The target is a type II toxin-antitoxin system VapC family toxin from Sphaerochaeta.

Target sequence: MNKPLLCDANILIDYVNASPTLLLRISQFYRGIFVPDIVYAEVTPIKEIDPSDLGIILLETPFEELETVAGLSIQDCCCLYYAQNGYYCVTNDIRLRKTCISKECTVIWGLELLLQFNKEGKISKQEAMILATNMQKENPTLTTSILRDFETKLIP

Starting minibinder sequence: QIKELIEYYARIFSNNKSFAKLFEKMIEMLEAGNEEKLEELIEKLAKFPGFPQGEDLYEALKKRRQ

In silico complex, binder last:
């Protein structure tokens, strides 16, 4: 990946639920995980943790520059702003993804990022399935069908 | 009072750089007499769903106009 990764709140939650070290490992390999500070402030399990301990680099929220978009929260609008300004947006939120695509931004599914980490040789297929299953335990929108599809794409 | 609300938000969000910067800028606008600019900013922020500070400031702005 040749652009910086921006993660929304739900991606951070999923990755923390996967393992206590996954975010740091991803960040070290891809040279940072970027998160708008108003997004980070809402991630209840981690908002009190120093972002650097998780490999997170906080971005300013440019309130005056944000575009209002129907159906998007201020946090989502901030993610959209950075997606338009050279970041790969990692999100599972359907409306944010559709908006990003309509504006020709790059969007990445949460499991797509984990799949890329597997393809770089950083985790085995077995590790990736354990991590995805741990995400699923706390995030029921990661359906069994989604995990089965993910499994078929992993490199053994 | 809208000034008191802005000062309150500046205090309770002081640990978040972007919030602190936003509310301090609003205080500066008030102190400089730039009420038209401040009102425009508040009206924009109130359009964001799920941003209670924007909604609260807009309600305070409406009461000031009464």
């Amino acid at each position: 990946m040749n652009k910086p990764l921006l993660c929304d709140a739900n991606i951070l939650i999923d990755y923390v639920n996967a393992s206590p070290t996954l975010l740091l490992r991803i960040s070290q390999f891809y040279r940072g995980i970027f998160v708008p500070d108003i997004v980070y402030a809402e991630v209840t399990p981690i908002k009190e943790i120093d972002p650097s301990d998780l490999g997170i680099i906080l971005l300013e929220t440019p309130f005056e520059e944000l575009e209002t978009v129907a159906g998007l929260s201020i946090q989502d609008c901030c993610c959209l702003y950075y997606a338009q300004n050279g970041y790969y947006c990692v999100t599972n939120d359907i409306r944010l993804r559709k908006t990003c695509i309509s504006k020709e931004c790059t969007v990445i599914w949460g499991l797509e990022l984990l799949l890329q980490f597997n393809k770089e040789g950083k985790i085995s297929k077995q590790e990736a399935m354990i991590l995805a299953t741990n995400m699923q335990k706390e995030n029921p929108t990661l359906t069994t069908s989604i995990l089965r599809d993910f499994e078929t794409k992993l490199i053994p | 009072q809208i000034k008191e609300l802005i000062e309150y938000y500046a205090r309770i969000f002081s640990n978040n750089k972007s919030f602190a910067k936003l509310f301090e800028k609003m205080i500066e606008m008030l102190e400089a007499g730039n009420e038209e600019k401040l009102e425009e900013l508040i009206e924009k922020l109130a359009k964001f769903p799920g941003f209670p500070q924007g909604e609260d400031l807009y309600e305070a702005l409406k009461k000031r106009r009464q």

All structures and effects described here are a model's predictions, plausible but untested by experiment.

What does M29Y/P49F do, given that the binder's Met29 grazes target Glu64 and its loop residue Pro49 rests on target Leu72? It is expected to make little difference, so the starting sequence remains the working design. Tyr29 hydrogen-bonds to Glu64, and Phe49 meets target Gly71 and forms a backbone hydrogen bond with Leu72. Binder Leu45 loses target Phe63, which may offset those gains.

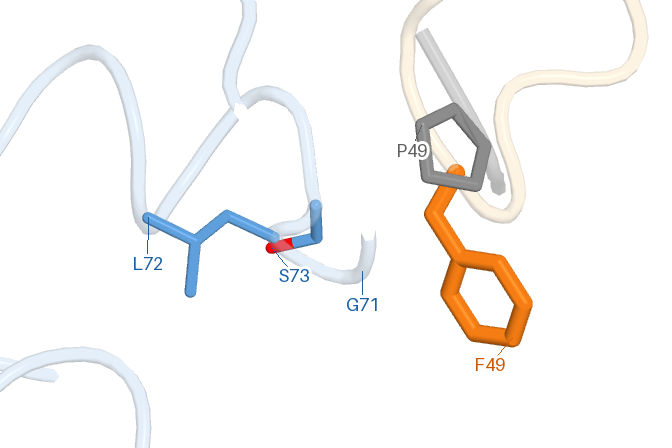
P49F beside target Gly71, Leu72 and Ser73, with the old side chain gray, the new one orange and target residues blue. Dashes in these pictures mark polar contacts in a single prediction; the text goes by what most predictions agree on, which may be fewer bonds.

What about F19V/F48I? Binder Phe19, in helix 2, lies against target Ile38 and Phe63, while loop residue Phe48 touches target Leu66, Glu67, Thr68, Ile74 and Cys77. The pair is expected to hurt and is dropped. Val19 keeps only Phe63, and Ile48 only Ile74. Despite new contacts elsewhere, the smaller, branched side chains probably cannot cover the surface that the rings did.

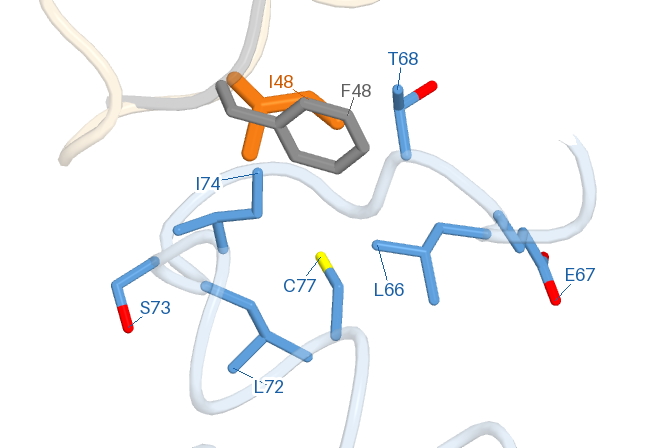
F48I with target Leu66, Glu67, Thr68, Ile74 and Cys77.

How does S18A/F48R fare, replacing that same Phe48 along with binder Ser18, which hydrogen-bonds to target Asp37 and the backbone of target Thr61? It is expected to hurt badly, and the model cannot place the binder reliably. Alanine lacks serine's hydroxyl, and arginine brings charge to a largely nonpolar patch; either could be responsible.

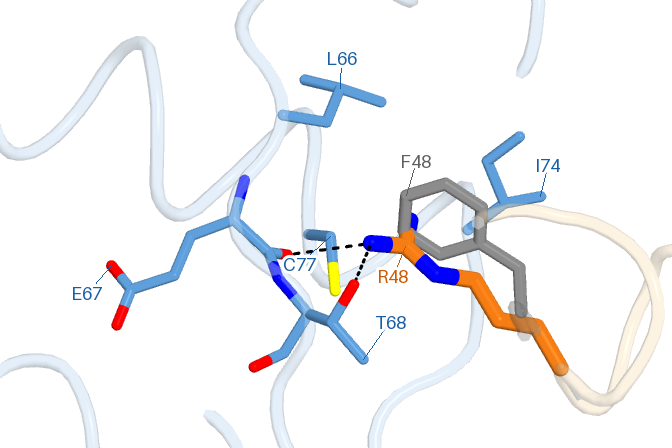
F48R with target Leu66, Thr68, Ile74 and Cys77.

What follows from I6A/F19Y, where binder Ile6 in helix 1 has no lasting target contact and Phe19 touches target Ile38 and Phe63? This variant is expected to help and becomes the working design. Tyr19 keeps both partners, and Ala6 stays off the interface. Binder Lys44 gains a hydrogen bond to the Phe63 backbone, and Pro49 reaches target Ser73. Keeping a ring probably preserves the fit, though neither change can be credited alone.

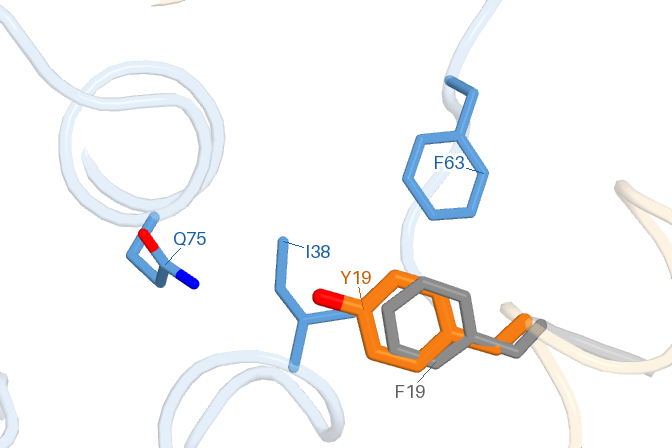
F19Y with target Ile38, Phe63 and Gln75.

What happens with K21L/F48L, when binder Lys21 forms a salt bridge with target Glu60 and Phe48 sits among target Leu66, Thr68, Ile74 and Cys77? The variant is expected to hurt greatly and is set aside. Leu21 has no stable partner, and Leu48 retains just Ile74. Losing both a charge pair and the ring's broad coverage is the likely cost.

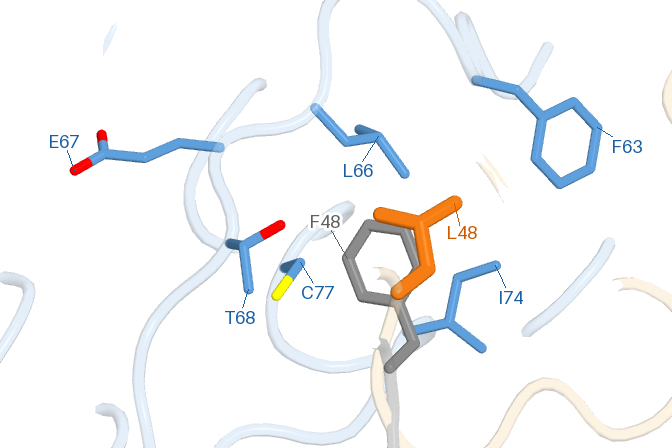
F48L with target Phe63, Leu66, Thr68, Ile74 and Cys77.

How does the interface respond to K17Q/K44R? Binder Lys17 only brushes target Asp37 and Glu60, whereas Lys44 in helix 3 hydrogen-bonds to the backbone of target Phe63, Glu64 and Leu66. These changes are expected to hurt and are not kept. Gln17 stays peripheral, Arg44 trades the Glu64 hydrogen bond for packing, and binder Phe48 loses Leu66. Arginine's broad tip may fit this backbone less well, or the charge at position 17 may be missed.

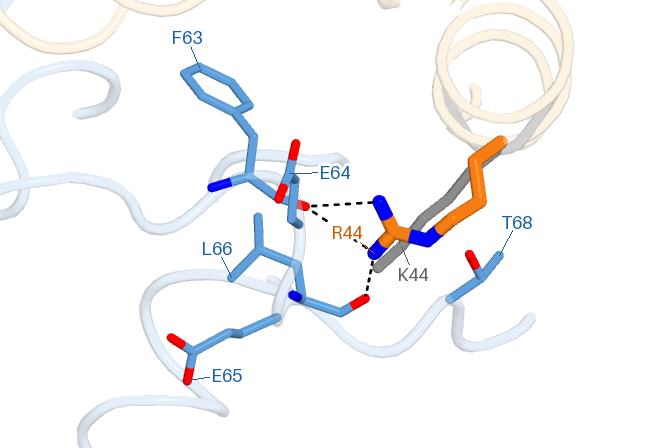
K44R with target Phe63, Glu64 and Leu66.

Where does L22K/F48L lead, altering binder Leu22, which leans on target Phe63, and Phe48 in its patch around target Ile74? It is expected to hurt severely, and no dependable binding arrangement emerges. Lysine probably suits the nonpolar Phe63 contact poorly, while leucine at position 48 already covered less surface in an earlier variant.

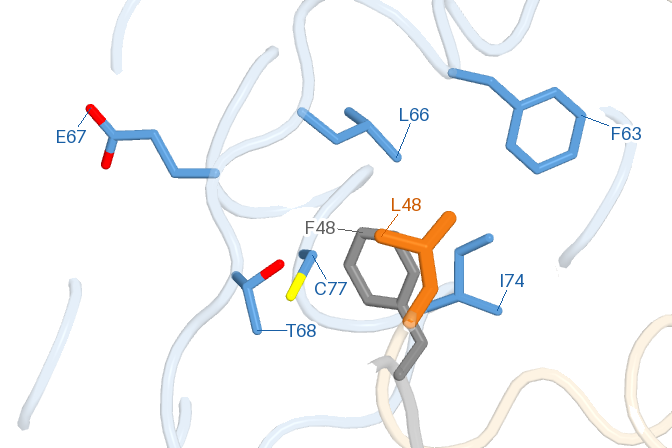
F48L with target Leu66, Thr68, Ile74 and Cys77.

And L22M/L45I, with binder Leu22 against target Phe63 and Leu45 lightly touching target Phe63 and Ile74? Although both swaps are conservative, they are expected to hurt a great deal. Met22 still meets Phe63, but Ile45 loses steady contact and binder Lys44 loses its bond to the Phe63 backbone. Shape seems to matter here as well as hydrophobicity.

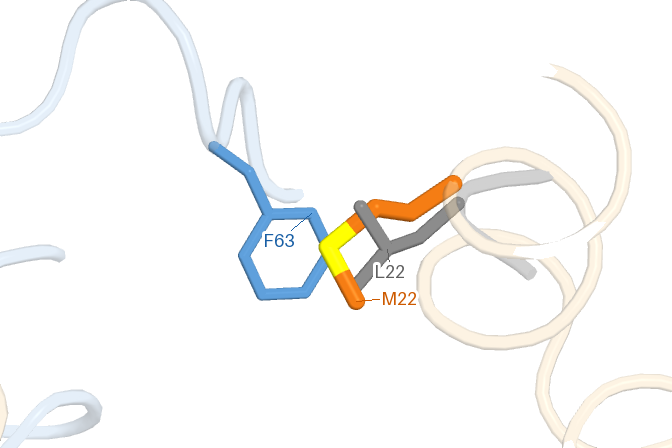
L22M beside target Phe63.

What comes of K17R/K21R/F48I? Binder Lys17 skims target Asp37 and Glu60, Lys21 pairs with Glu60, and Phe48 covers the patch around target Ile74. The trio is expected to hurt heavily, leaving the binder's position uncertain. The arginines preserve charge, so suspicion falls on the missing ring, though their extra bulk could contribute.

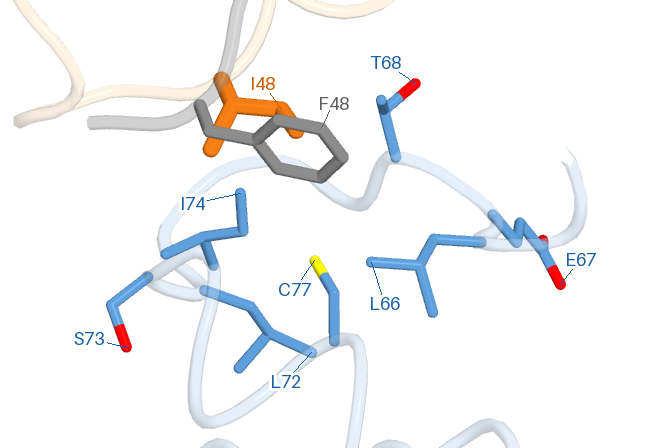
F48I among target Leu66, Thr68, Leu72, Ile74 and Cys77.

What is the effect of Y19F/L41F, where binder Tyr19 contacts target Ile38 and Phe63 and Leu41 just reaches target Glu64? The pair is expected to hurt sharply and is discarded. Phe19 holds the same partners, Phe41 adds packing on Phe63 and Glu64, and binder Pro49 shifts from target Ser73 to Gly71. These contacts do not explain so large a setback.

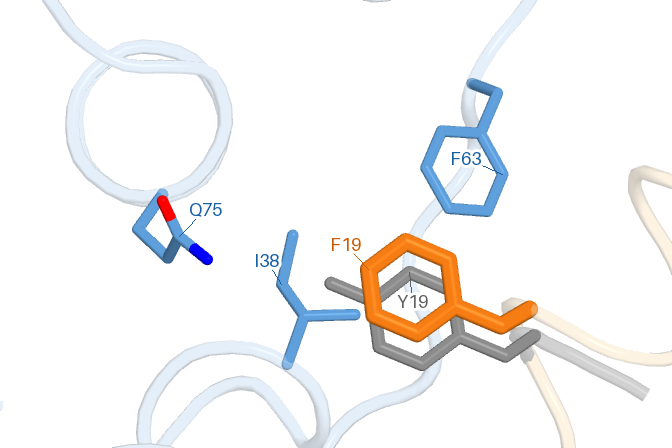
Y19F with target Ile38, Phe63 and Gln75.

How about S18Y/K25R, given binder Ser18's hydrogen bonds to target Asp37 and Thr61, and Lys25's salt bridge to target Glu64? This combination is expected to hurt considerably. Arg25 maintains the bridge, but Tyr18 merely rests against Asp37, with all the position's hydrogen bonds gone. Tyrosine probably carries its hydroxyl too far out to stand in for serine.

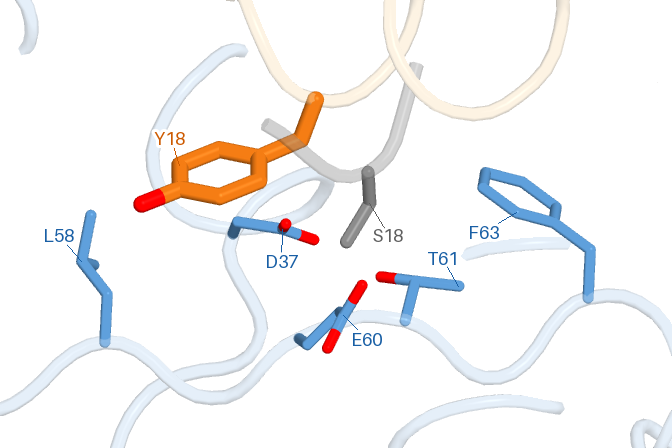
S18Y with target Asp37, Glu60, Thr61 and Phe63.

What does K25A/F48I bring, changing the binder lysine paired with target Glu64 and the ring beside target Leu66, Thr68, Ile74 and Cys77? It is expected to hurt badly, and the working design stands. Ala25 loses the target, and Ile48 touches only Thr68 and Ile74. The lost salt bridge likely compounds the reduced packing.

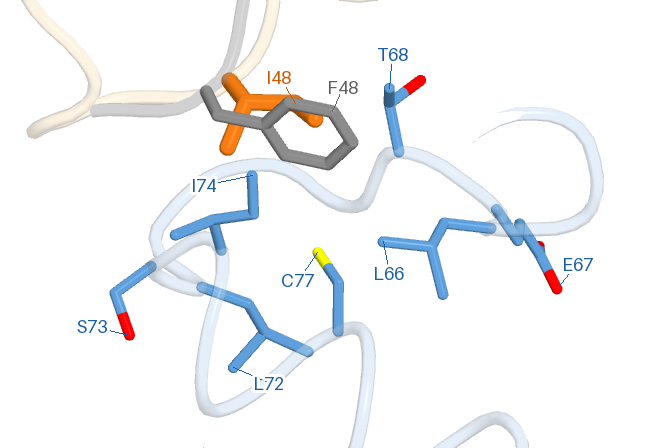
F48I with target Leu66, Thr68, Ile74 and Cys77.

How does A32N/P49K turn out, when binder Ala32 has no regular target partner and Pro49 touches target Leu72 and Ser73? It is expected to help, and both changes join the working design. Asn32 remains off the interface. Lys49 keeps Leu72 and forms a backbone hydrogen bond with target Ile74, while binder Phe48 regains target Glu67. Replacing proline may let the loop settle better, despite the like charge of nearby target Arg95. That backbone bond also appeared in poorer variants, however, so it is not a full explanation.

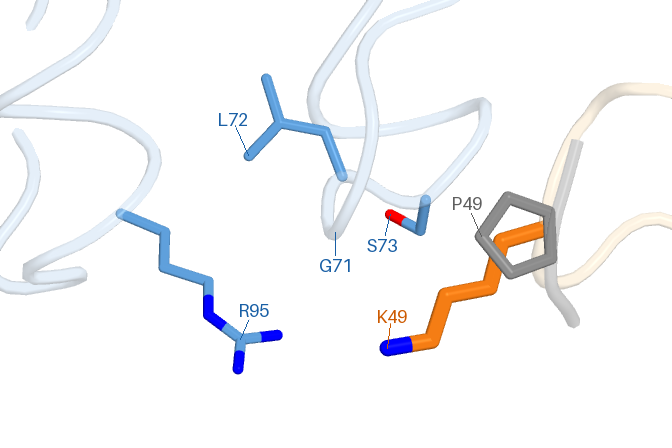
P49K with target Gly71, Leu72, Ser73 and Arg95.

What about S18T/L22E/K25R along binder helix 2, where Ser18 bonds to target Asp37 and Thr61, Leu22 meets target Phe63 and Lys25 pairs with target Glu64? Together they are expected to hurt severely, and the model finds no trustworthy placement. Glutamate puts negative charge against a nonpolar ring on an acidic surface, and threonine's extra methyl may crowd the serine site.

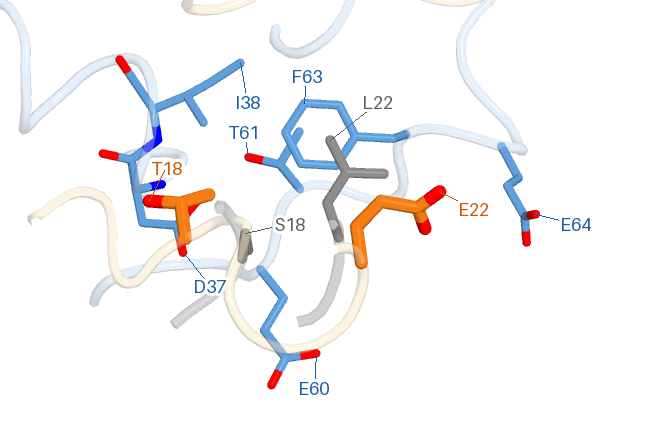
S18T and L22E, with the variant overlaid on the earlier design's pose, beside target Asp37, Thr61, Phe63 and Glu64.

What results from S18R/K21A/L41I, replacing the binder serine bonded to target Asp37 and Thr61, the lysine paired with target Glu60 and the leucine grazing target Glu64? This variant is expected to hurt greatly, and how it would dock is unclear. Arginine could in principle pair with Asp37 but is probably too large for the site, while Ala21 cannot form a salt bridge.

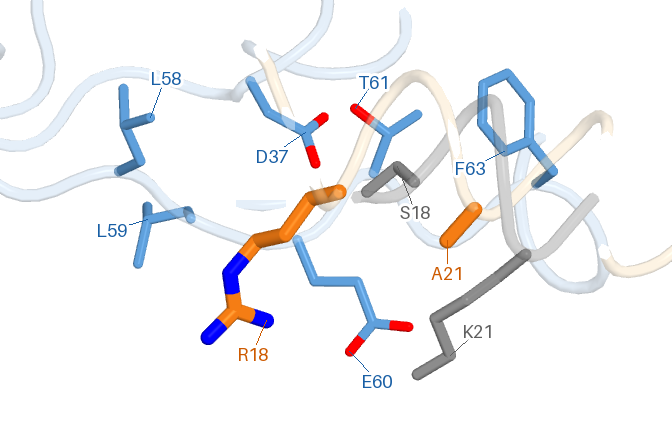
S18R and K21A with target Asp37, Glu60, Thr61 and Phe63.

What happens with Y9L/F13Y/N16T? Binder Tyr9 and Phe13 in helix 1 make no sustained target contact, and loop residue Asn16 hydrogen-bonds to the backbone of target Asp37. The changes are expected to help and enter the working design. Thr16 exchanges that bond for packing on target Asp37, Ile38 and Ala41, and binder Ser18 gains target Phe63. Threonine's methyl plausibly suits this partly nonpolar spot, although Leu9 and Tyr13, still off the interface, could contribute through the fold.

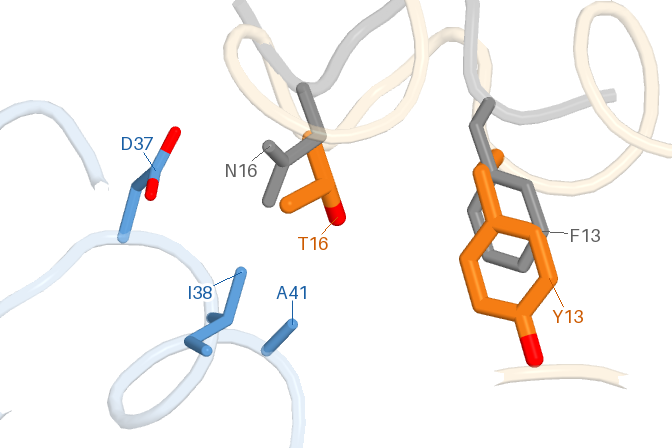
N16T and F13Y with target Asp37, Ile38 and Ala41.

This is the best design overall, carrying I6A/Y9L/F13Y/N16T/F19Y/A32N/P49K. It is expected to improve greatly on the start, and its interface is modelled with confidence.

Final sequence: QIKELAEYLARIYSNTKSYAKLFEKMIEMLENGNEEKLEELIEKLAKFKGFPQGEDLYEALKKRRQ

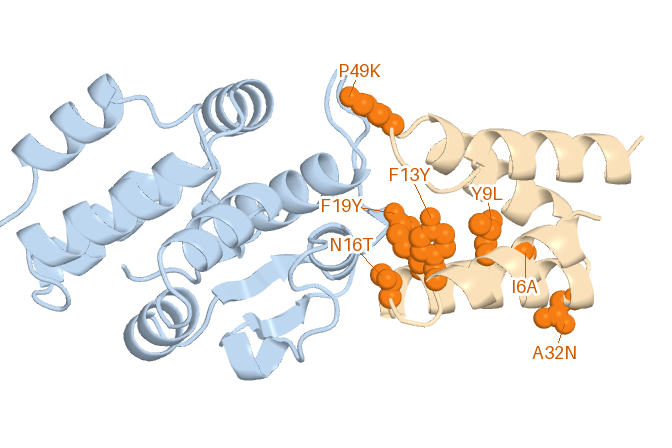
The whole final complex, with the target pale blue, the binder pale orange and side chains that differ from the start as orange spheres.

The predictions favor a binder that covers two nonpolar patches, though no change was tested alone. Around target Ile38 and Phe63, they favor the binder's Tyr19, Leu22 and Leu45, with Thr16 extending toward target Ala41. The patch formed by target Leu66, Thr68, Ile74 and Cys77 suits the ring of binder Phe48, with Phe51 also on Ile74 and the more tolerant position 49 alongside.

Polar anchors complete the predicted interface: the small hydroxyl side chain of binder Ser18 for target Asp37 and Thr61, Lys17 and Lys21 for target Glu60, Lys25 for target Glu64, and Lys44 for the target backbone at Glu64 and Leu66. The predictions argue against replacing Ser18 or Phe48, putting charge at position 22, removing the salt bridges, or assuming that a similar side chain will fit around target Phe63.